User: The starting design is a 76-residue minibinder against a DUF3088 domain-containing protein from Alphaproteobacteria.

Target: MTRDTLFLLPPGFEANGQREFCPECAEIWGLIAWYPALKETVDIAYVGIAHPREPLVRLLGPGNHNAPTLVLAAGSPRATSVTYNEAGGHAFLPSARLIARHFAGLYGTPMPRGG

Starting binder: GVSEEDEELFYELAEALIYLDPEHGREIVRVVLRVMREEGMSIESAIEVIAEALENFPTRRARRLLRRYRRWRRRR

Structure prediction before any mutation:
């Protein structure tokens, strides 16, 4: 892995007998839509809603399977105001809010409202 | 290296975006500059990003610059 990887659910998927979307993933897509340069900072990988989410479990171990999750490449810069989870030899952020704070600290995008 | 043509096009597009959308456009340009510095994003990619944002503005200046951008892109 040579760049940070942003794991997302697909934009639409079948769940609970209907078409659904991941609200947290949509938040990150909103940031990317407003600040497209963010897409140049990550590789995007899609995981399904069904388990096991093998790409995430392979990197981070059991229990670390949330989408969205940003997994940092070795040596990637970190935002000083963000606390990173560590597992499987990788630093990662398992929520849209933490990911948004990471982008804000590194690239100057707006902070998520509410901290 | 970065050519004089690439730099000139980037700055002209960025200046126009900031003029047309001072609050959001300035923020977009700042983010582009930080990503270029921090991640090594190419000036070609930066031009693409700024041009995409400028396409939302149906003004004569924006259209003129976007036409120059499209000629530049065809040569790549």
């Amino acid at each position: 892995m040579t760049r940070d990887t942003l794991f997302l659910l697909p934009p639409g998927f079948e769940a609970n007998g209907q078409r659904e979307f991941c609200p947290e993933c949509a938040e990150i897509w909103g940031l990317i839509a407003w600040y497209p340069a963010l897409k140049e900072t990550v590789d995007i990988a899609y995981v399904g809603i069904a388990h096991p989410r093998e790409p995430l479990v392979r990197l981070l171990g059991p229990g670390n399977h949330n989408a969205p999750t940003l997994v940092l490449a070795a040596g990637s810069p970190r935002a000083t105001s963000v606390t990173y989870n560590e597992a499987g030899g990788h630093a990662f952020l398992p929520s849209a809010r933490l990911i948004a704070r990471h982008f804000a600290g590194l690239y100057g995008t707006p902070m998520p409202r509410g901290g | 290296g970065v050519s004089e043509e690439d730099e000139e096009l980037f700055y002209e597009l960025a200046e126009a975006l900031i003029y047309l959308d001072p609050e959001h456009g300035r923020e977009i340009v700042r983010v582009v500059l930080r990503v270029m510095r921090e991640e090594g994003m190419s000036i070609e990619s930066a031009i693409e990003v700024i041009a995409e944002a400028l396409e939302n503005f149906p003004t004569r200046r924006a259209r003129r610059l976007l036409r120059r951008y499209r000629r530049w892109r065809r040569r790549r």

How does it sit?

Advisor: Mainly on its second helix. Binder H24, E27 and I28 gather around target Y35, and binder V31 rests on target T109. Further along, binder R34, V35 and E39 meet target Y107. Outside that helix, binder M41 touches target E40, and binder V49 lies against target P36 and A37. All structures and binding effects here are computed, not measured.

User: Take that design as the reference. The first trial is E to M at position 27, where the glutamate hydrogen-bonds to target Y35 and lies against Y35 and P110. What happens?

Advisor: It ranks worse, and the binder cannot be placed reliably. Methionine may give up the hydrogen bond without fitting well enough to compensate.

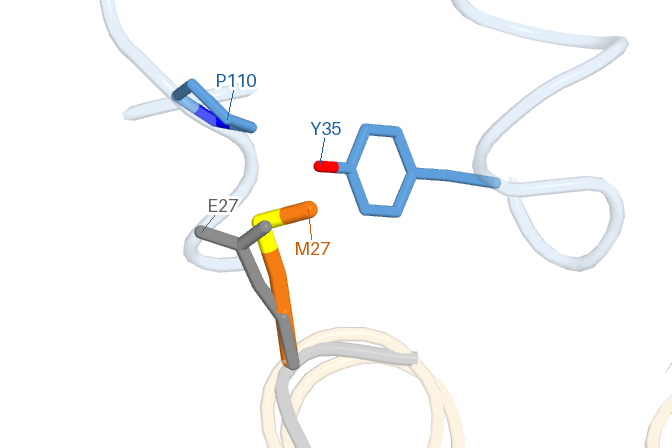
E to M at position 27, overlaid on the reference pose, with the old side chain gray, the new one orange and target Y35 and P110 blue. Only one of the repeated predictions is pictured each time, with dashes for its possible hydrogen bonds; the discussion ignores those that don't recur across predictions.

User: And E to Y at position 27, beside the same target residues?

Advisor: This is also predicted to be damaging, with no dependable pose. The ring may be too bulky there.

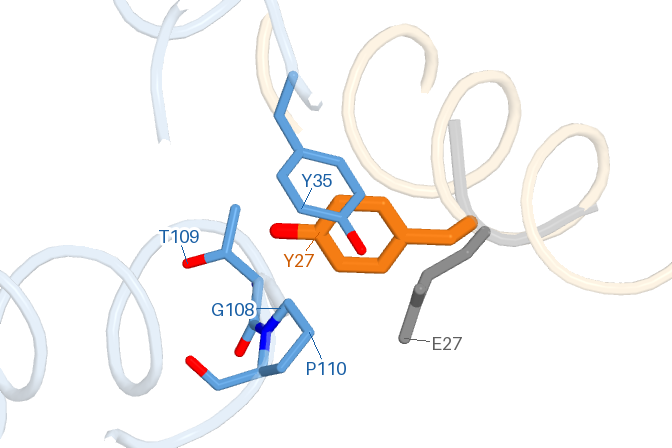
E to Y at position 27, overlaid near target Y35 and P110.

User: What about V to E at position 31, which rests on target T109?

Advisor: The variant ranks worse and its placement is uncertain. Burying a charge where valine sits is probably costly.

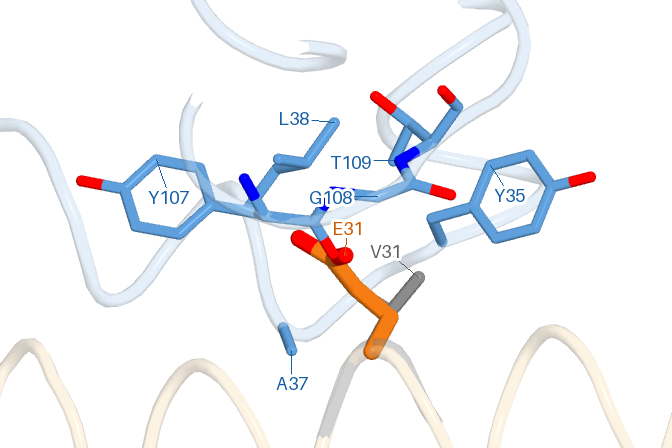
V to E at position 31, overlaid near target Y35, Y107 and T109.

User: And V to D at position 31, at that same contact?

Advisor: Aspartate is predicted to be damaging too, again without a reliable pose. The shorter acid plausibly pays a similar price for leaving water.

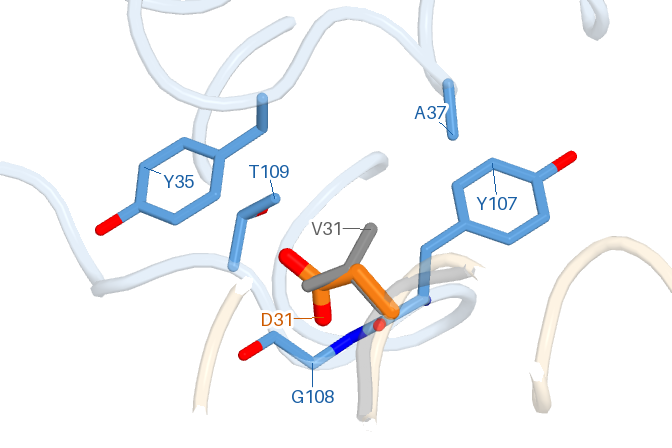
V to D at position 31, overlaid near target Y35, Y107 and T109.

User: How does E to V at position 27 fare, replacing the hydrogen bond partner of target Y35?

Advisor: It ranks better and becomes the reference. V27 sits against target Y35, binder H24 now hydrogen-bonds to that tyrosine, and binder M41 gains contact with target A37. Given methionine and tyrosine, compact shape seems to matter more than hydrophobicity alone.

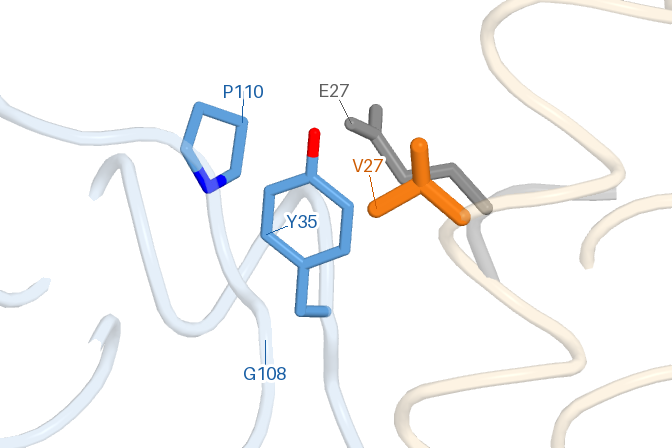
E to V at position 27, with target Y35, G108 and P110.

User: With V27 in place, what about V to A at position 35? That valine touches target A37, T41 and Y107.

Advisor: It ranks far worse, with no trustworthy pose. Alanine probably leaves a gap among those residues.

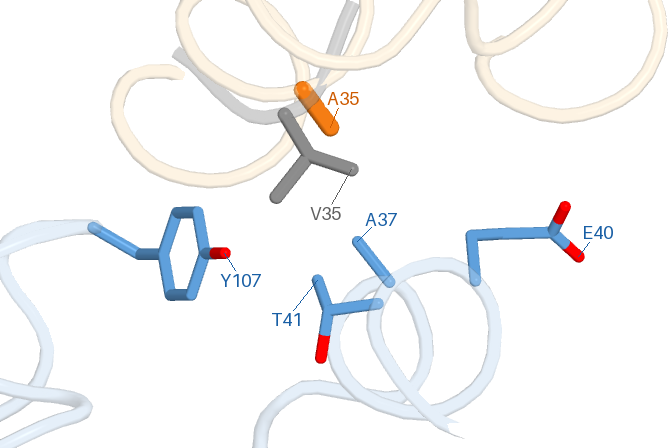
V to A at position 35, overlaid near target A37, T41 and Y107.

User: Binder V31 now contacts target Y35, Y107 and T109. What does V to I at position 31 do?

Advisor: The substitution is predicted to be severely damaging, and no clear pose emerges. Isoleucine adds only one carbon, which suggests a very tight space.

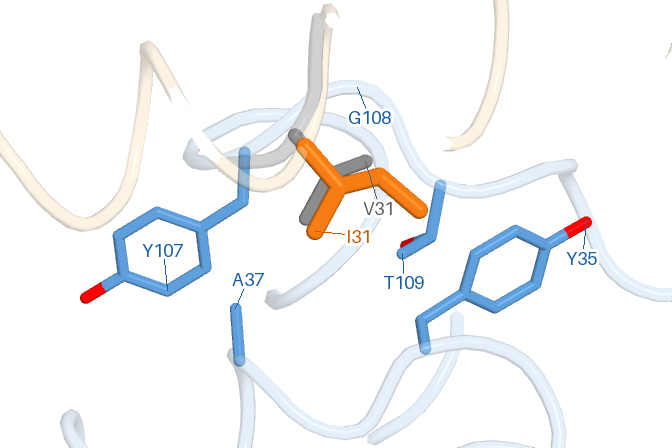
V to I at position 31, overlaid near target Y35, Y107 and T109.

User: And V to F at position 35, amid target A37, T41 and Y107?

Advisor: Phenylalanine ranks far worse and leaves the placement unresolved. Together with alanine, it points to a site that suits something of valine's size.

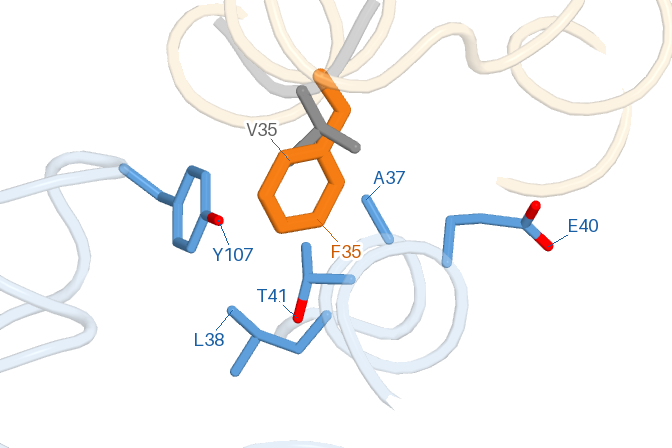
V to F at position 35, overlaid near target A37, T41 and Y107.

User: In the reference, binder R34 leans on target Y107 and hydrogen-bonds to the backbone of G105 and L106. What about R to E at position 34?

Advisor: It is predicted to be highly damaging, with no dependable pose. Arginine can donate hydrogen bonds to backbone carbonyls and glutamate cannot, a likely reason for the drop.

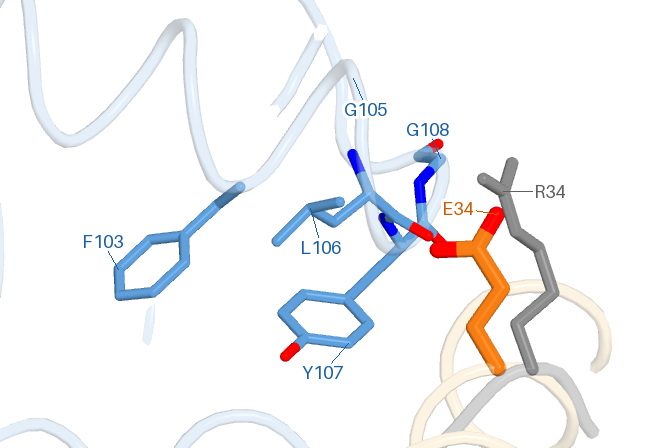
R to E at position 34, overlaid near target G105, L106 and Y107.

User: Next is V to M at position 32, which only grazes target A37.

Advisor: That ranks far worse, and the binder has no reliable placement. The faint contact does not explain this, though a longer side chain might crowd the interface or the binder's own helices.

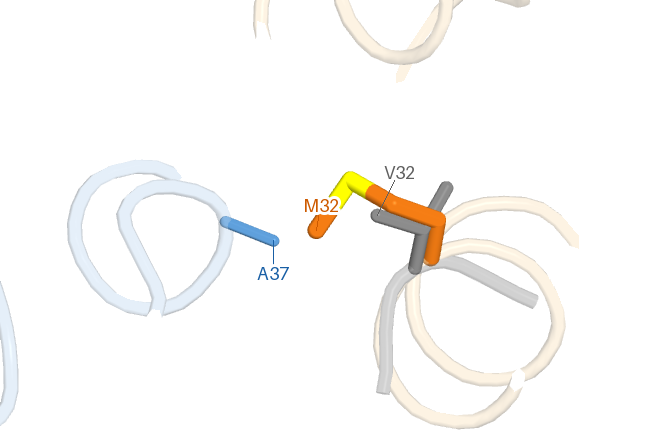
V to M at position 32, overlaid near target A37.

User: What about H to R at position 24, where histidine touches and hydrogen-bonds to target Y35?

Advisor: Arginine is predicted to be very damaging. Its length or positive charge may be unsuitable, but there is no firm pose to show which.

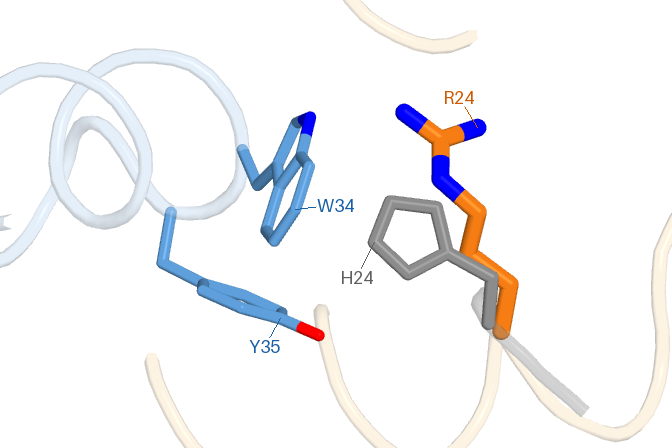
H to R at position 24, overlaid near target W34 and Y35.

User: And E to R at position 38, which just brushes target Y107?

Advisor: This is predicted to be advantageous, so R38 joins V27 in the reference. The arginine lies against target L106 and Y107 and hydrogen-bonds to the L106 backbone. Its reach and donor groups probably suit an exposed carbonyl there.

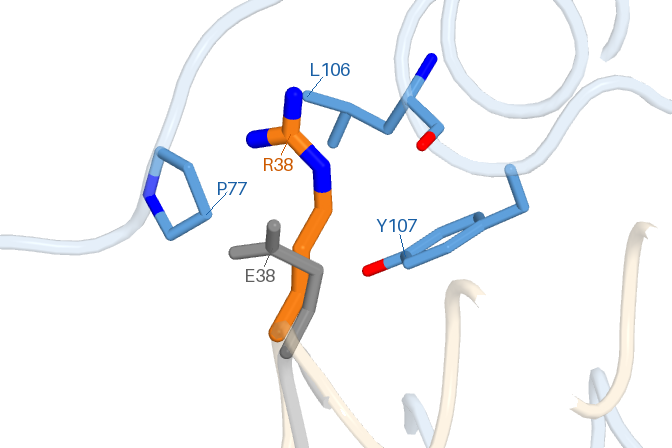
E to R at position 38, with target P77, L106 and Y107.

User: Binder H24 now touches target W34 and Y35, keeping its hydrogen bond. What does H to E at position 24 do?

Advisor: It is predicted to be tolerated, ranking about level, and the reference keeps H24. Glutamate retains the bond to target Y35 but loses the ring packing. Elsewhere, binder V49 gains target A37, while binder E52 touches target P36 and forms a salt bridge with target K39. Binder R38, E39 and M41 lose packing against target L106, Y107 and A37, respectively. These shifts may cancel out.

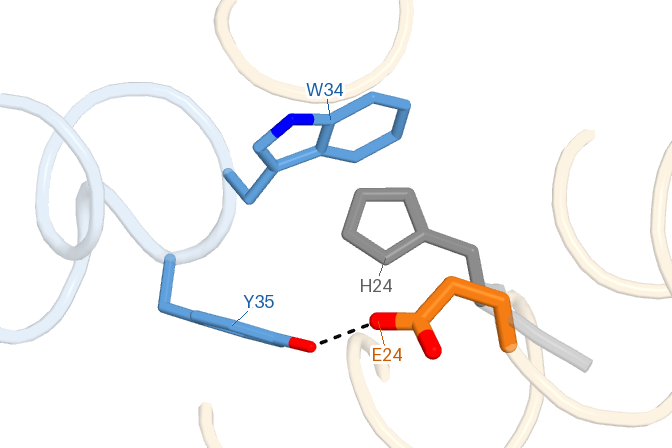
H to E at position 24, with target W34 and Y35.

User: How about V to F at position 32, at the edge of target A37?

Advisor: It ranks far worse, without a credible pose. As with methionine, added bulk is a possible cause.

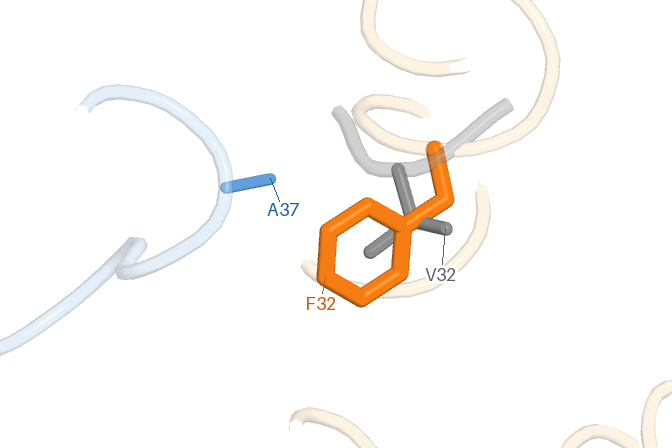
V to F at position 32, overlaid near target A37.

User: And V to Y at position 32, at the same light contact?

Advisor: Tyrosine is predicted to be strongly damaging, with placement again uncertain. All three replacements are larger than valine, suggesting little spare room.

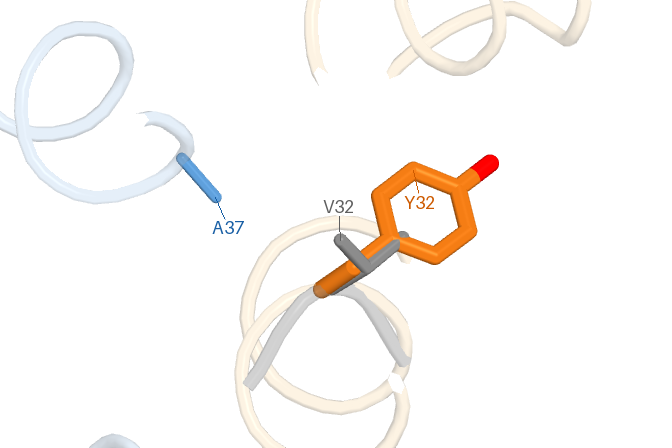
V to Y at position 32, with target A37.

User: What about V to Y at position 31, between target Y35, Y107 and T109?

Advisor: The design ranks far worse and has no reliable pose. A site that seems too small for isoleucine is unlikely to hold an aromatic ring.

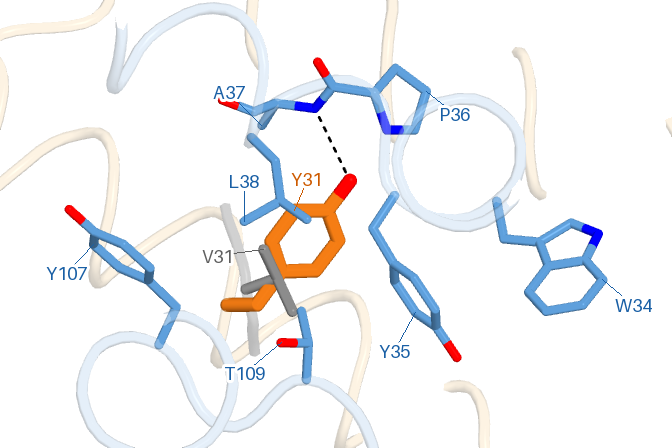
V to Y at position 31, with target Y35, Y107 and T109.

User: Binder E39 touches target T41 and Y107 and hydrogen-bonds to the latter. What does E to R at position 39 do?

Advisor: It ranks better and is carried forward. R39 keeps the contact with target T41 and the bond to Y107, trades packing on Y107 for P77, and forms a salt bridge with target D4. That charge pairing plausibly explains the gain.

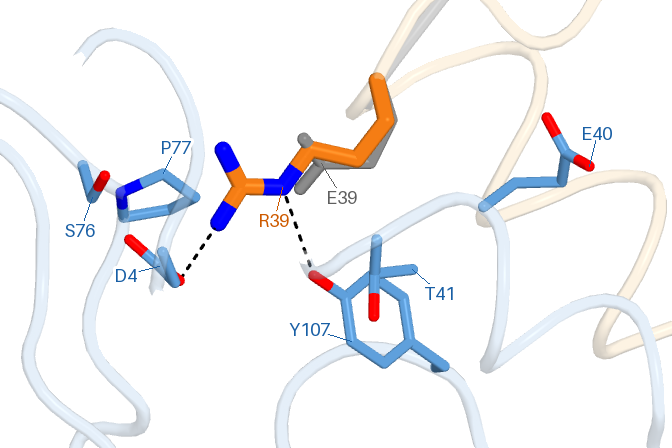
E to R at position 39, with target D4, T41, P77 and Y107.

User: Which design is best overall?

Advisor: The one combining E to V at position 27 with E to R at positions 38 and 39. It ranks far better than the start, and its interface is predicted with confidence.

Final binder: GVSEEDEELFYELAEALIYLDPEHGRVIVRVVLRVMRRRGMSIESAIEVIAEALENFPTRRARRLLRRYRRWRRRR

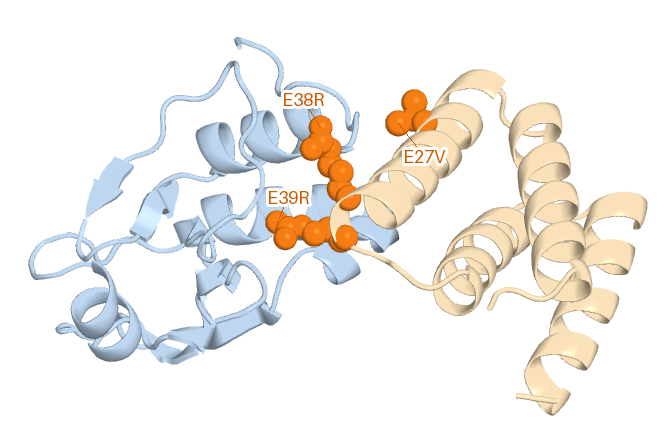
The final complex, with the target pale blue, the binder pale orange and side chains that differ from the start as orange spheres.

User: So what does this target want from a binder?

Advisor: The predictions favor a helix that lays compact hydrophobic side chains across the surface between target Y35 and Y107. Valine is the best residue tried at binder positions 27, 31, 32 and 35. Larger replacements rank worse at all four, as do acids at 31 and alanine at 35.

At one end of this patch, binder position 24 accepts histidine or glutamate, each modelled as hydrogen-bonding to target Y35, while arginine is disfavored. At the other end, the predictions favor arginine: binder R34 against target Y107, binder R38 at the backbone of target L106, and binder R39 paired with target D4. Glutamate ranks worse at each of these three, especially at 34.